# Minibinder design against a PPOX class F420-dependent oxidoreductase

The target was a PPOX class F420-dependent oxidoreductase from Actinomycetota.

Target sequence: MAISDDARTLLEQPLFASLATIGPDGHPQVTVVWLHVEGDHVVFNTAEGRAKHRNMAADPRVTILLLDPANGYRYAELRGTVAMTTEGGDAGIDALAQKYLGTDYPFQRDGEVRVQCLMSIDSEHWMG

Starting binder sequence: GRIYSYDEMVEAVANEYGDKAKKSIRILLKPFVAMTRGPGVKAESVLFSESDYDSFMKFIEDTT

Modelled complex:
């Protein structure tokens, strides 16, 4: 589905968003992530071998919470599915680092394989 | 236990990622301190424990 204008406004900021993935035995894992928008996809990046990478490989359903940093009573829950590719993974984490840090990504470890994550949105729910 | 001043924390983390990462480490310490100590706490004024160092390393890894 298309991303709403309100969600785009939040996603355009260097927002620290919460990402929930489905872990082993259905137990959710939640971490803070960097993200941005490309078309109607929410885009983030991880590395091979991270728990969230393994979780999304096993079950691609994810939920993102977008909390408005200017108003803690205003937030959106986005549910969807993620497609992952290593193609463009380094360029992807560099693009996110330019948004959040103003520089290319400086924390990549030797042998690390970056994974671009494209989330298609199935539903969007607002509070506030 | 060990305590890091702000500059010592930046140096310790930079030992893992290289001196080129120092500016980015300083940028990320701001939201880290806001989340762990409270909004409006200046990262430059904080004394960091070994536990804070470990948590910040995890914050970098989880966030990116």
């Amino acid at each position: 589905m298309a991303i709403s204008d309100d969600a785009r406004t939040l996603l355009e900021q260097p927002l620290f968003a919460s990402l929930a993935t489905i872990g082993p035995d259905g137990h959710p894992q939640v971490t803070v992530v960097w993200l941005h928008v490309e078309g109607d996809h929410v885009v983030f990046n991880t590395a091979e071998g991270r728990a969230k990478h393994r979780n999304m490989a096993a079950d691609p359903r994810v939920t993102i919470l977008l909390l408005d940093p200017a108003n803690g009573y205003r937030y959106a829950e986005l549910r969807g599915t993620v497609a992952m590719t290593t193609e463009g993974g380094d360029a992807g984490i560099d693009a996110l680092a330019q948004k959040y840090l103003g520089t290319d990504y400086p924390f990549q470890r030797d042998g690390e394989v970056r994974v671009q994550c494209l989330m298609s949105i199935d539903s969007e729910h607002w509070m506030g | 236990g060990r305590i890091y001043s702000y500059d010592e924390m930046v140096e310790a983390v930079a030992n893992e990622y290289g001196d080129k990462a120092k500016k980015s480490i300083r940028i990320l310490l701001k939201p880290f301190v806001a989340m762990t100590r409270g909004p409006g706490v200046k990262a430059e004024s904080v004394l960091f424990s070994e536990s804070d160092y470990d948590s910040f390393m995890k914050f970098i890894e989880d966030t990116t």

All structures and effects on binding described here were computed, and none was measured.

Trial 1. Our calculations indicated that Y17Q, L28G and E61R together strongly disfavored complex formation. In the starting binder, Tyr17 in helix 1 lay against the target's Phe107 and Arg109, hydrogen bonding to the latter. Leu28 in helix 2 touched the target's Leu101 and Phe107, and Glu61 in helix 3 formed a salt bridge with its Arg50. The variant could not be placed reliably on the target. Lost nonpolar surface and charge repulsion were both plausible causes, but their effects could not be separated.

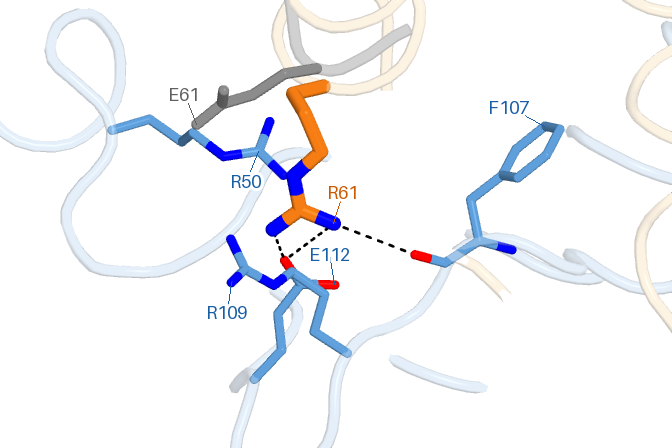
E61R near the target's Arg50, Phe107 and Arg109, with the old side chain in gray, the new one in orange and target residues in blue. The close-ups each come from a single predicted structure, whose polar contacts are dashed; a bond that most other predictions lack is treated as absent in the text.

Trial 2. Judged against the parent, still the starting binder, T64M conferred diminished predicted binding. Thr64, the binder's last residue, rested on the target's Trp34 and Tyr105 and hydrogen bonded to Tyr105. Methionine reached the target's Phe107 and added a backbone hydrogen bond to its Arg50, but had no hydroxyl for Tyr105. The binder's neighboring Thr63 also lost its main-chain hydrogen bond with the target's Trp34. The extra contacts apparently did not make up for these losses.

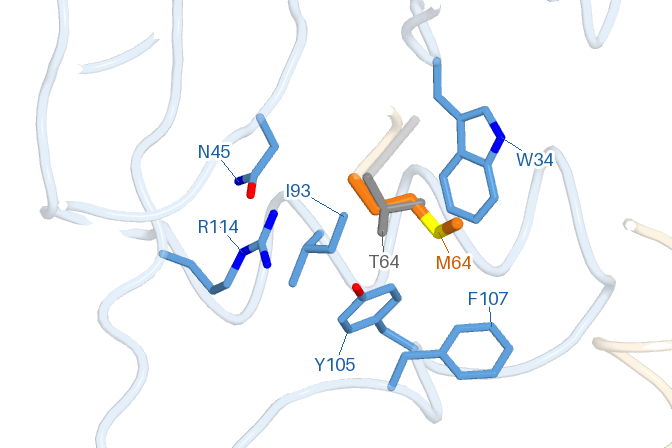
T64M with the target's Trp34, Tyr105, Phe107 and Arg114.

Trial 3. Adding S24F to the binder was expected to make binding much weaker. Ser24 in helix 2 sat against the target's Leu101 and Phe107, and with phenylalanine there, no dependable model of the complex emerged. Although those neighbors were hydrophobic, the space beside them was probably too tight for an aromatic ring.

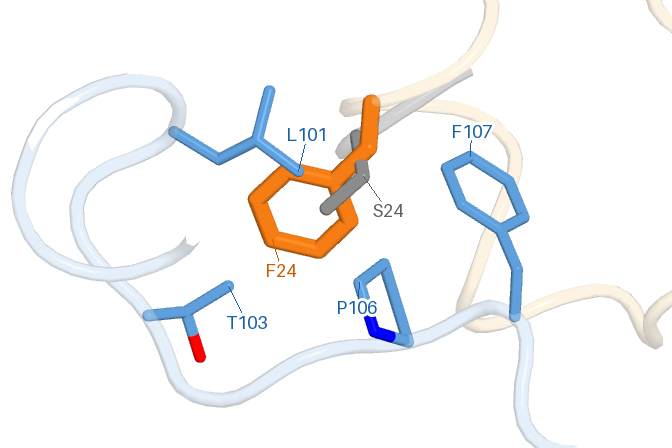
S24F with the target's Leu101, Thr103, Pro106 and Phe107.

Trial 4. The calculations indicated that T63W disfavored complex formation. Thr63, at the end of the binder's helix 3, touched the target's Val33 and Trp34 and paired its backbone with that of Trp34. Tryptophan met the target's Phe16 and Val32 instead, and the backbone bond disappeared. The binder's Pro31 and Asp62 also came away from the target's Phe16 and Thr31, respectively, suggesting that the large ring had displaced its surroundings.

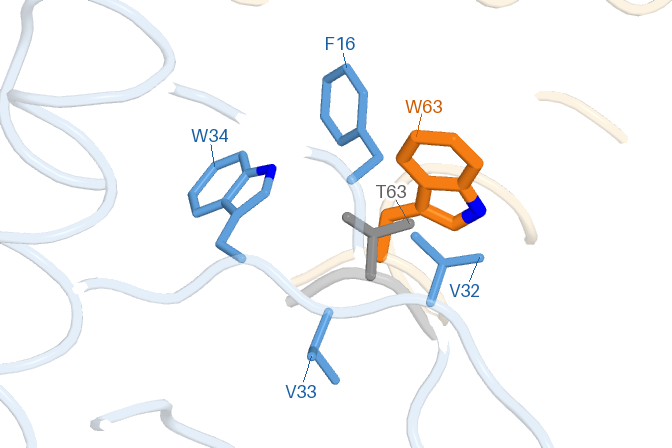
T63W with the target's Phe16, Val32, Val33 and Trp34.

Trial 5. Compared with the parent, A21I conferred poorer modelled binding. Isoleucine at this helix 2 position touched the target's Pro106 and Phe107, just as alanine had, while the salt bridge between the binder's Glu16 and the target's Arg109 was lost. The branched side chain may have pushed the binder slightly off this target loop without finding a new partner.

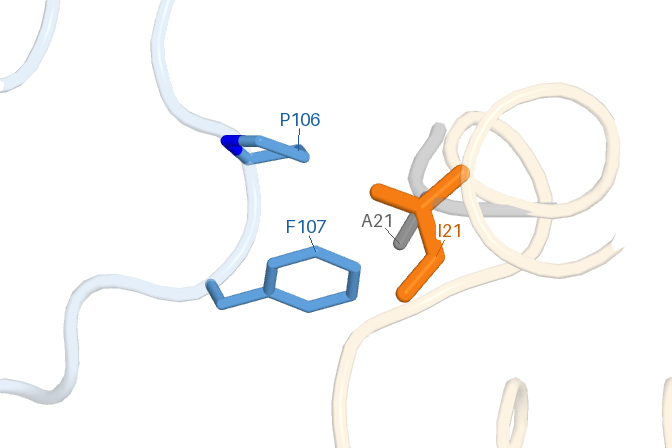
A21I with the target's Pro106 and Phe107.

Trial 6. Adding V46T, S51R and T64Q was predicted to make binding weaker. Binder positions 46, in a loop, and 51, in helix 3, had no consistent contact with the target before or after. Gln64 preserved the threonine's interactions with the target's Trp34, Tyr105 and Arg114. The binder's Thr63 gained a main-chain hydrogen bond with the target's Val32 but left Val33, and the binder's Tyr17 no longer lay against the target's Arg109. These mixed shifts did not single out any one replacement.

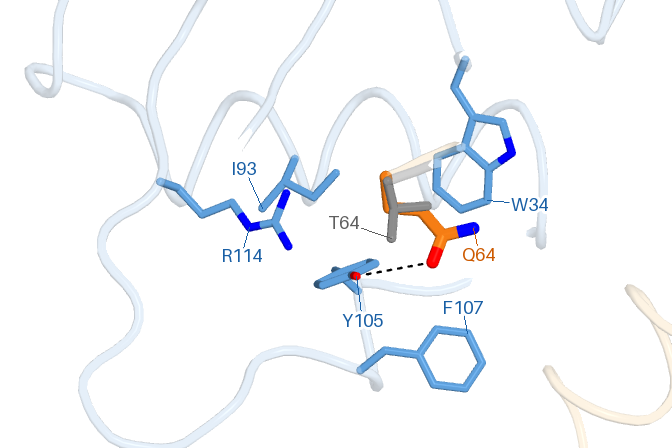
T64Q with the target's Trp34, Tyr105 and Arg114.

Trial 7. By our calculations, T63P disfavored complex formation. Proline kept the threonine's contacts, including the backbone bond with the target's Trp34, and added the target's Phe16 and Val32. The binder's Thr64 also gained contact with the target's Ile93 and a backbone hydrogen bond to its Arg50. As in trial 4, however, the binder's Pro31 lost the target's Phe16 and the binder's Asp62 lost the target's Thr31. The rigid ring may have reshaped the end of helix 3 at a cost greater than these gains.

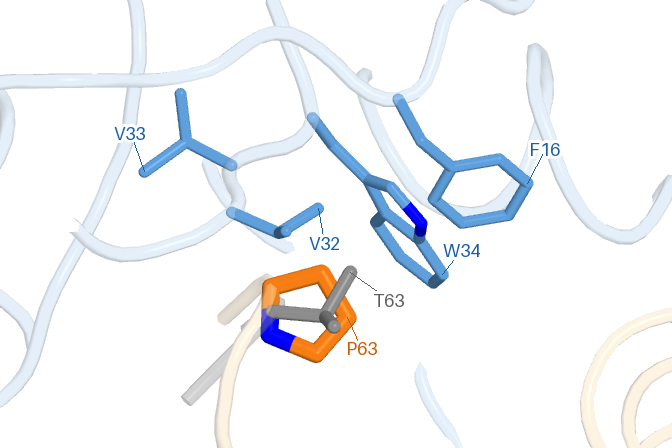
T63P with the target's Phe16, Val32, Val33 and Trp34.

Trial 8. Judged against the parent, T64S conferred improved predicted binding. Serine still rested on the target's Trp34 and Tyr105 and kept the hydrogen bond to Tyr105, while its backbone bonded to the target's Arg50 in place of Arg114. The binder's Phe59 gained contact with the target's Val32, and the binder's Thr63 left Val33. Dropping a methyl group while keeping the hydroxyl probably let the binder's tail settle more comfortably. This variant became the parent.

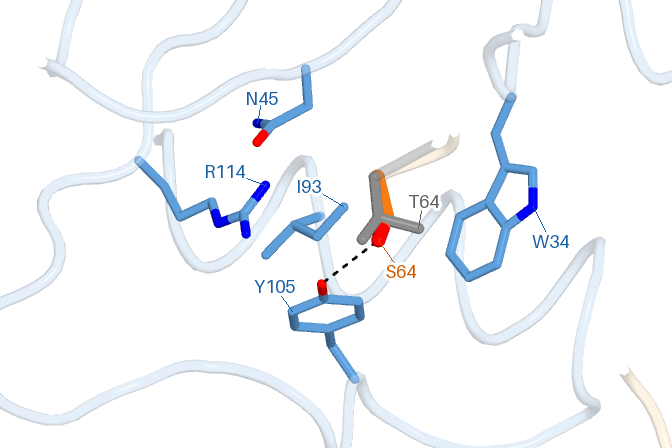
T64S with the target's Trp34, Tyr105 and Arg114.

Trial 9. Introducing L28I was expected to make binding much weaker. In the new parent, the binder's Leu28 touched the target's Trp34 as well as Leu101 and Phe107, but isoleucine missed Trp34. The binder's Tyr17 also stopped resting on the target's Arg109, and the binder's Ser64 lost its backbone bond to the target's Arg50. Since the two side chains are alike in size and hydrophobicity, shape was the likely cause: isoleucine branches closer to the backbone.

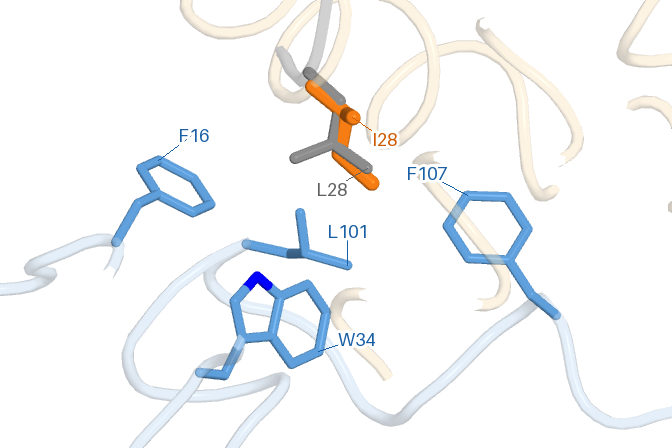
L28I with the target's Phe16, Trp34, Leu101 and Phe107.

Trial 10. Our calculations indicated that Y17F, L28Y and I60H together strongly disfavored complex formation. The original residues, one from each binder helix, all converged on the target's Phe107, and the variant gave no trustworthy binding position. Tyrosine may have crowded the leucine's site, and histidine made the position 60 side chain more polar, but no individual replacement could be blamed.

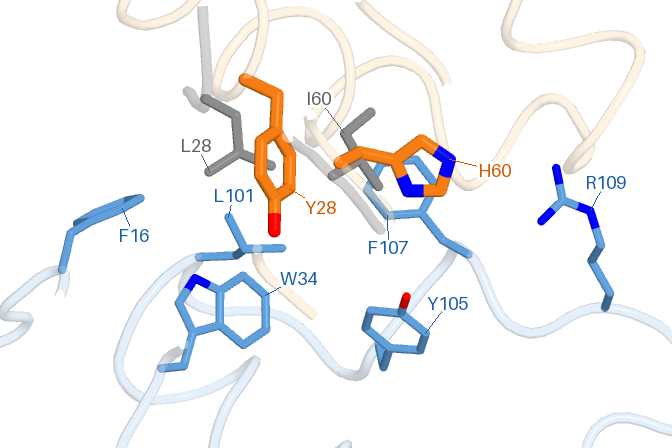
L28Y and I60H with the target's Trp34, Leu101, Phe107 and Arg109.

Trial 11. Relative to the parent, D62S conferred diminished computed binding. Asp62 in helix 3 leaned on the target's Thr31 and hydrogen bonded through its backbone to the target's Lys52. Serine kept that bond and added one to the backbone of the target's Val32, but lost Thr31, and the binder's Phe59 slipped off Val32. Removing a negative charge near the target's Lys52 may also have mattered, although no salt bridge had been seen there.

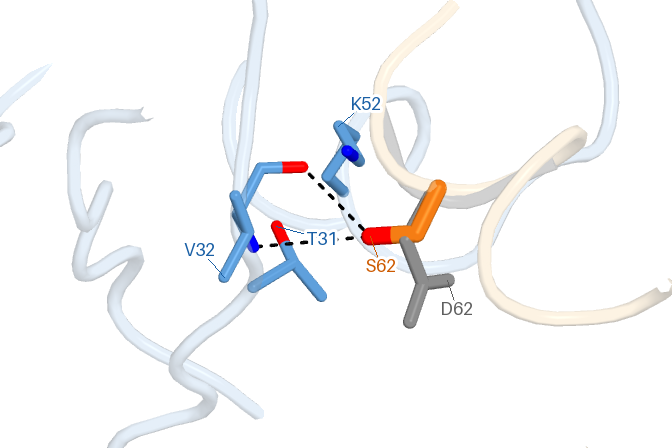
D62S with the target's Thr31, Val32 and Lys52.

Trial 12. Adding E61K to the binder was predicted to make binding weaker. In this parent, Glu61 formed its salt bridge with the target's Arg109, and its backbone bonded to the target's Arg50. Lysine retained the backbone bond but gave up the salt bridge and brought a positive charge close to Arg50. The binder's Phe59 again lost the target's Val32. A site flanked by arginines appeared better suited to an acidic residue.

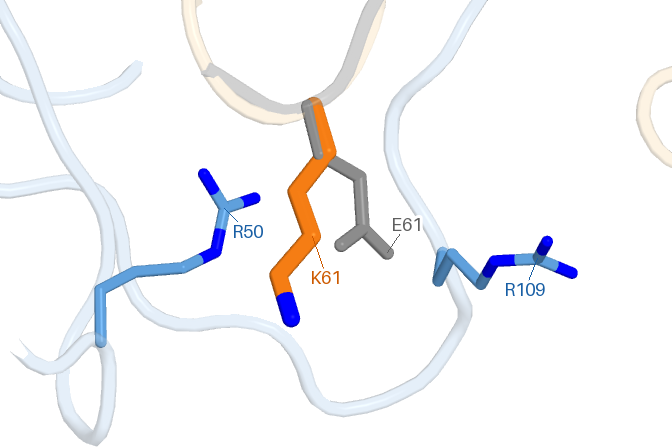
E61K with the target's Arg50 and Arg109.

Trial 13. The calculations indicated that Y17W, S24N and T63S together strongly disfavored complex formation. The replacements enlarged binder positions 17 and 24, both next to the target's Phe107, and trimmed position 63, which in this parent touched the target's Phe16, Val32 and Trp34. The variant's placement was too uncertain to read contacts from. Crowding at position 24 would agree with trial 3, but either other replacement could have contributed.

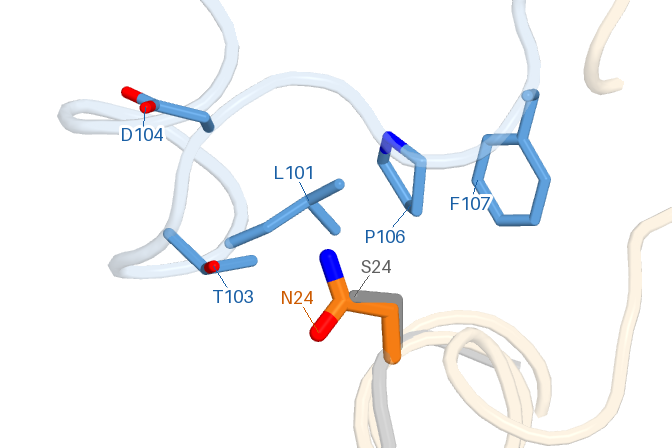
S24N, with the variant laid onto the parent's pose, beside the target's Leu101, Thr103, Pro106 and Phe107.

Trial 14. Judged against the parent, L28V conferred greatly diminished predicted binding. The shorter valine missed the target's Trp34 and only grazed its Leu101 and Phe107. The binder's Ala21, Thr63 and Ser64 also lost contacts with the target's Pro106, Phe16 and Arg50, respectively. Together with trial 9, this suggested that leucine's reach and shape helped seat the whole interface.

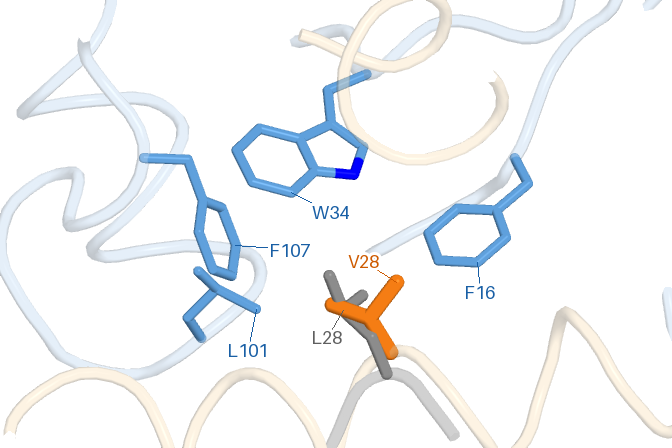
L28V with the target's Phe16, Trp34, Leu101 and Phe107.

Trial 15. Adding T63V was expected to make binding tighter. Valine has nearly the shape of threonine, with a methyl in place of the hydroxyl. It kept the contacts with the target's Phe16, Val32 and Trp34 and the main-chain bond with Trp34, although the one with Val32 was lost. A nonpolar side chain probably suited this hydrophobic patch, provided that it avoided the bulk of tryptophan and the backbone constraint of proline. The replacement was carried forward.

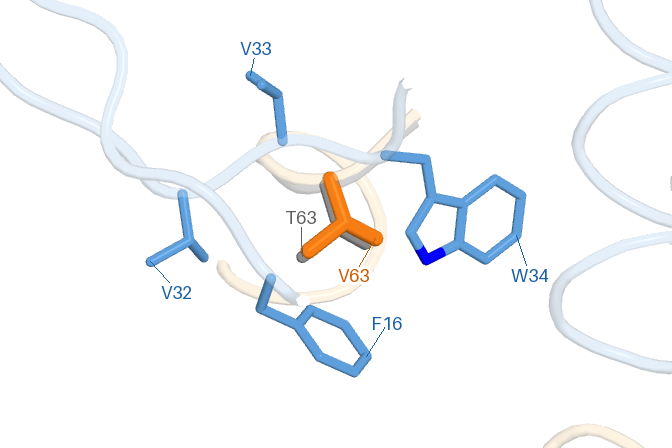
T63V with the target's Phe16, Val32, Val33 and Trp34.

Trial 16. Our calculations indicated that S5N, Y17F and K23R together favored complex formation. Binder position 5, in a loop, had no lasting contact with the target in either form. Phe17 stayed against the target's Phe107 and Arg109 without the tyrosine's hydrogen bond to Arg109, so that bond appeared dispensable. Arg23 in helix 2 hydrogen bonded to the backbone of the target's Leu101, whereas lysine had held no stable contact. This trial alone could not apportion the gain, and all three replacements entered the parent.

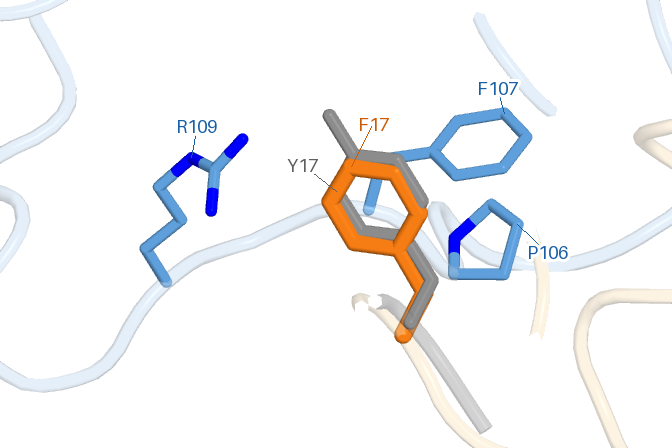
Y17F with the target's Pro106, Phe107 and Arg109.

Trial 17. Compared with the parent, I25Q conferred much poorer modelled binding. Glutamine in helix 2 still touched the target's Phe107, as isoleucine had, but the binder's Arg23 lost its bond to the target's Leu101. The contacts changed little for so large an effect. A polar amide was probably a poor substitute against the aromatic ring, and it may also have disturbed the binder's own core.

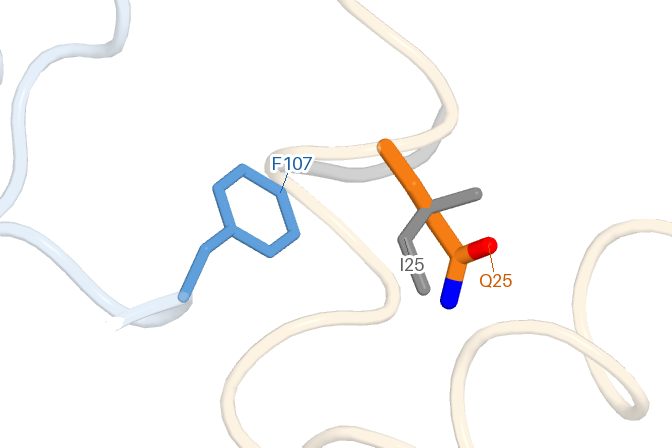
I25Q with the target's Phe107.

Trial 18. Introducing R23H was predicted to leave binding about the same. Histidine lost the arginine's hydrogen bond to the backbone of the target's Leu101 and only brushed the target's Leu101 and Thr103. That bond therefore seemed to contribute little, and the parent was retained.

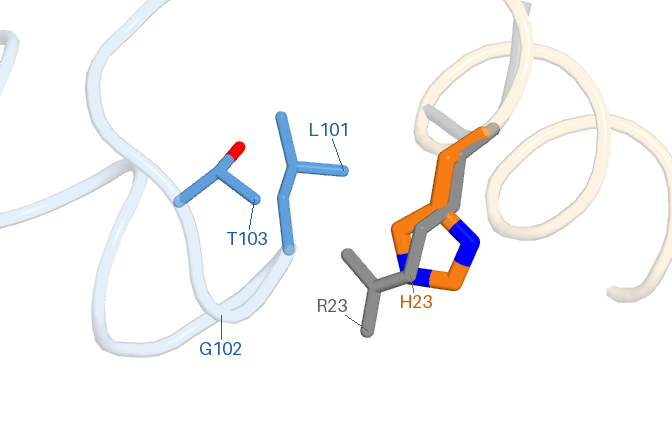
R23H with the target's Leu101, Gly102 and Thr103.

Trial 19. By our calculations, R23K was roughly neutral toward complex formation. The restored lysine lost the bond to the target's Leu101 and found no regular partner, and the parent again stayed in place. Because this reversed just one replacement from trial 16, the gain there more likely came from Y17F, S5N or both. Y17F was the more plausible source, being at the interface, but it was never tested alone.

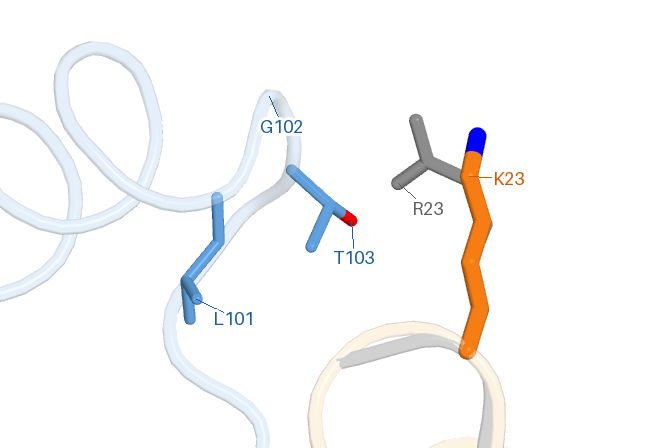
R23K with the target's Leu101, Gly102 and Thr103.

The best design overall was that of trial 16, carrying S5N, Y17F, K23R, T63V and T64S. It was predicted to bind far better than the starting binder, and its interface was modelled with confidence.

Final binder sequence: GRIYNYDEMVEAVANEFGDKAKRSIRILLKPFVAMTRGPGVKAESVLFSESDYDSFMKFIEDVS

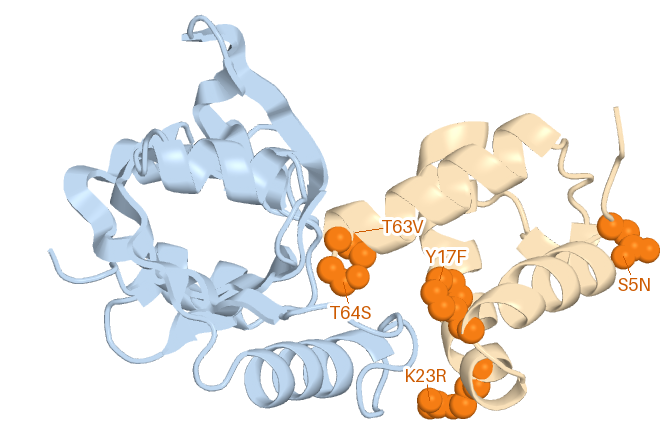
The whole final complex, with the target in pale blue, the binder in pale orange and the side chains that differ from the start as orange spheres.

The predictions favored a closely fitted, mostly nonpolar surface around the target's Phe107 and Leu101. On the binder, this meant leucine at position 28, a hydrophobic residue such as isoleucine at 25, and small residues at 21 and 24. Phe17 and Ile60 completed the group around the target's Phe107, although neither position was varied alone. Position 23 accepted arginine, lysine or histidine about equally.

At the binder's C-terminal end, the predictions favored a compact nonpolar valine at 63, facing the target's Phe16, Val32 and Trp34 with its backbone bonded to Trp34, and a small hydroxyl-bearing serine at 64 for the target's Tyr105. Acidic residues were preferred at 61, near the target's Arg50 and Arg109, and at 62, near its Thr31 and Lys52. The models argued against added bulk at binder positions 21, 24, 63 and 64, branching next to the backbone at 28, a polar residue at 25, proline at 63 and positive charge at 61.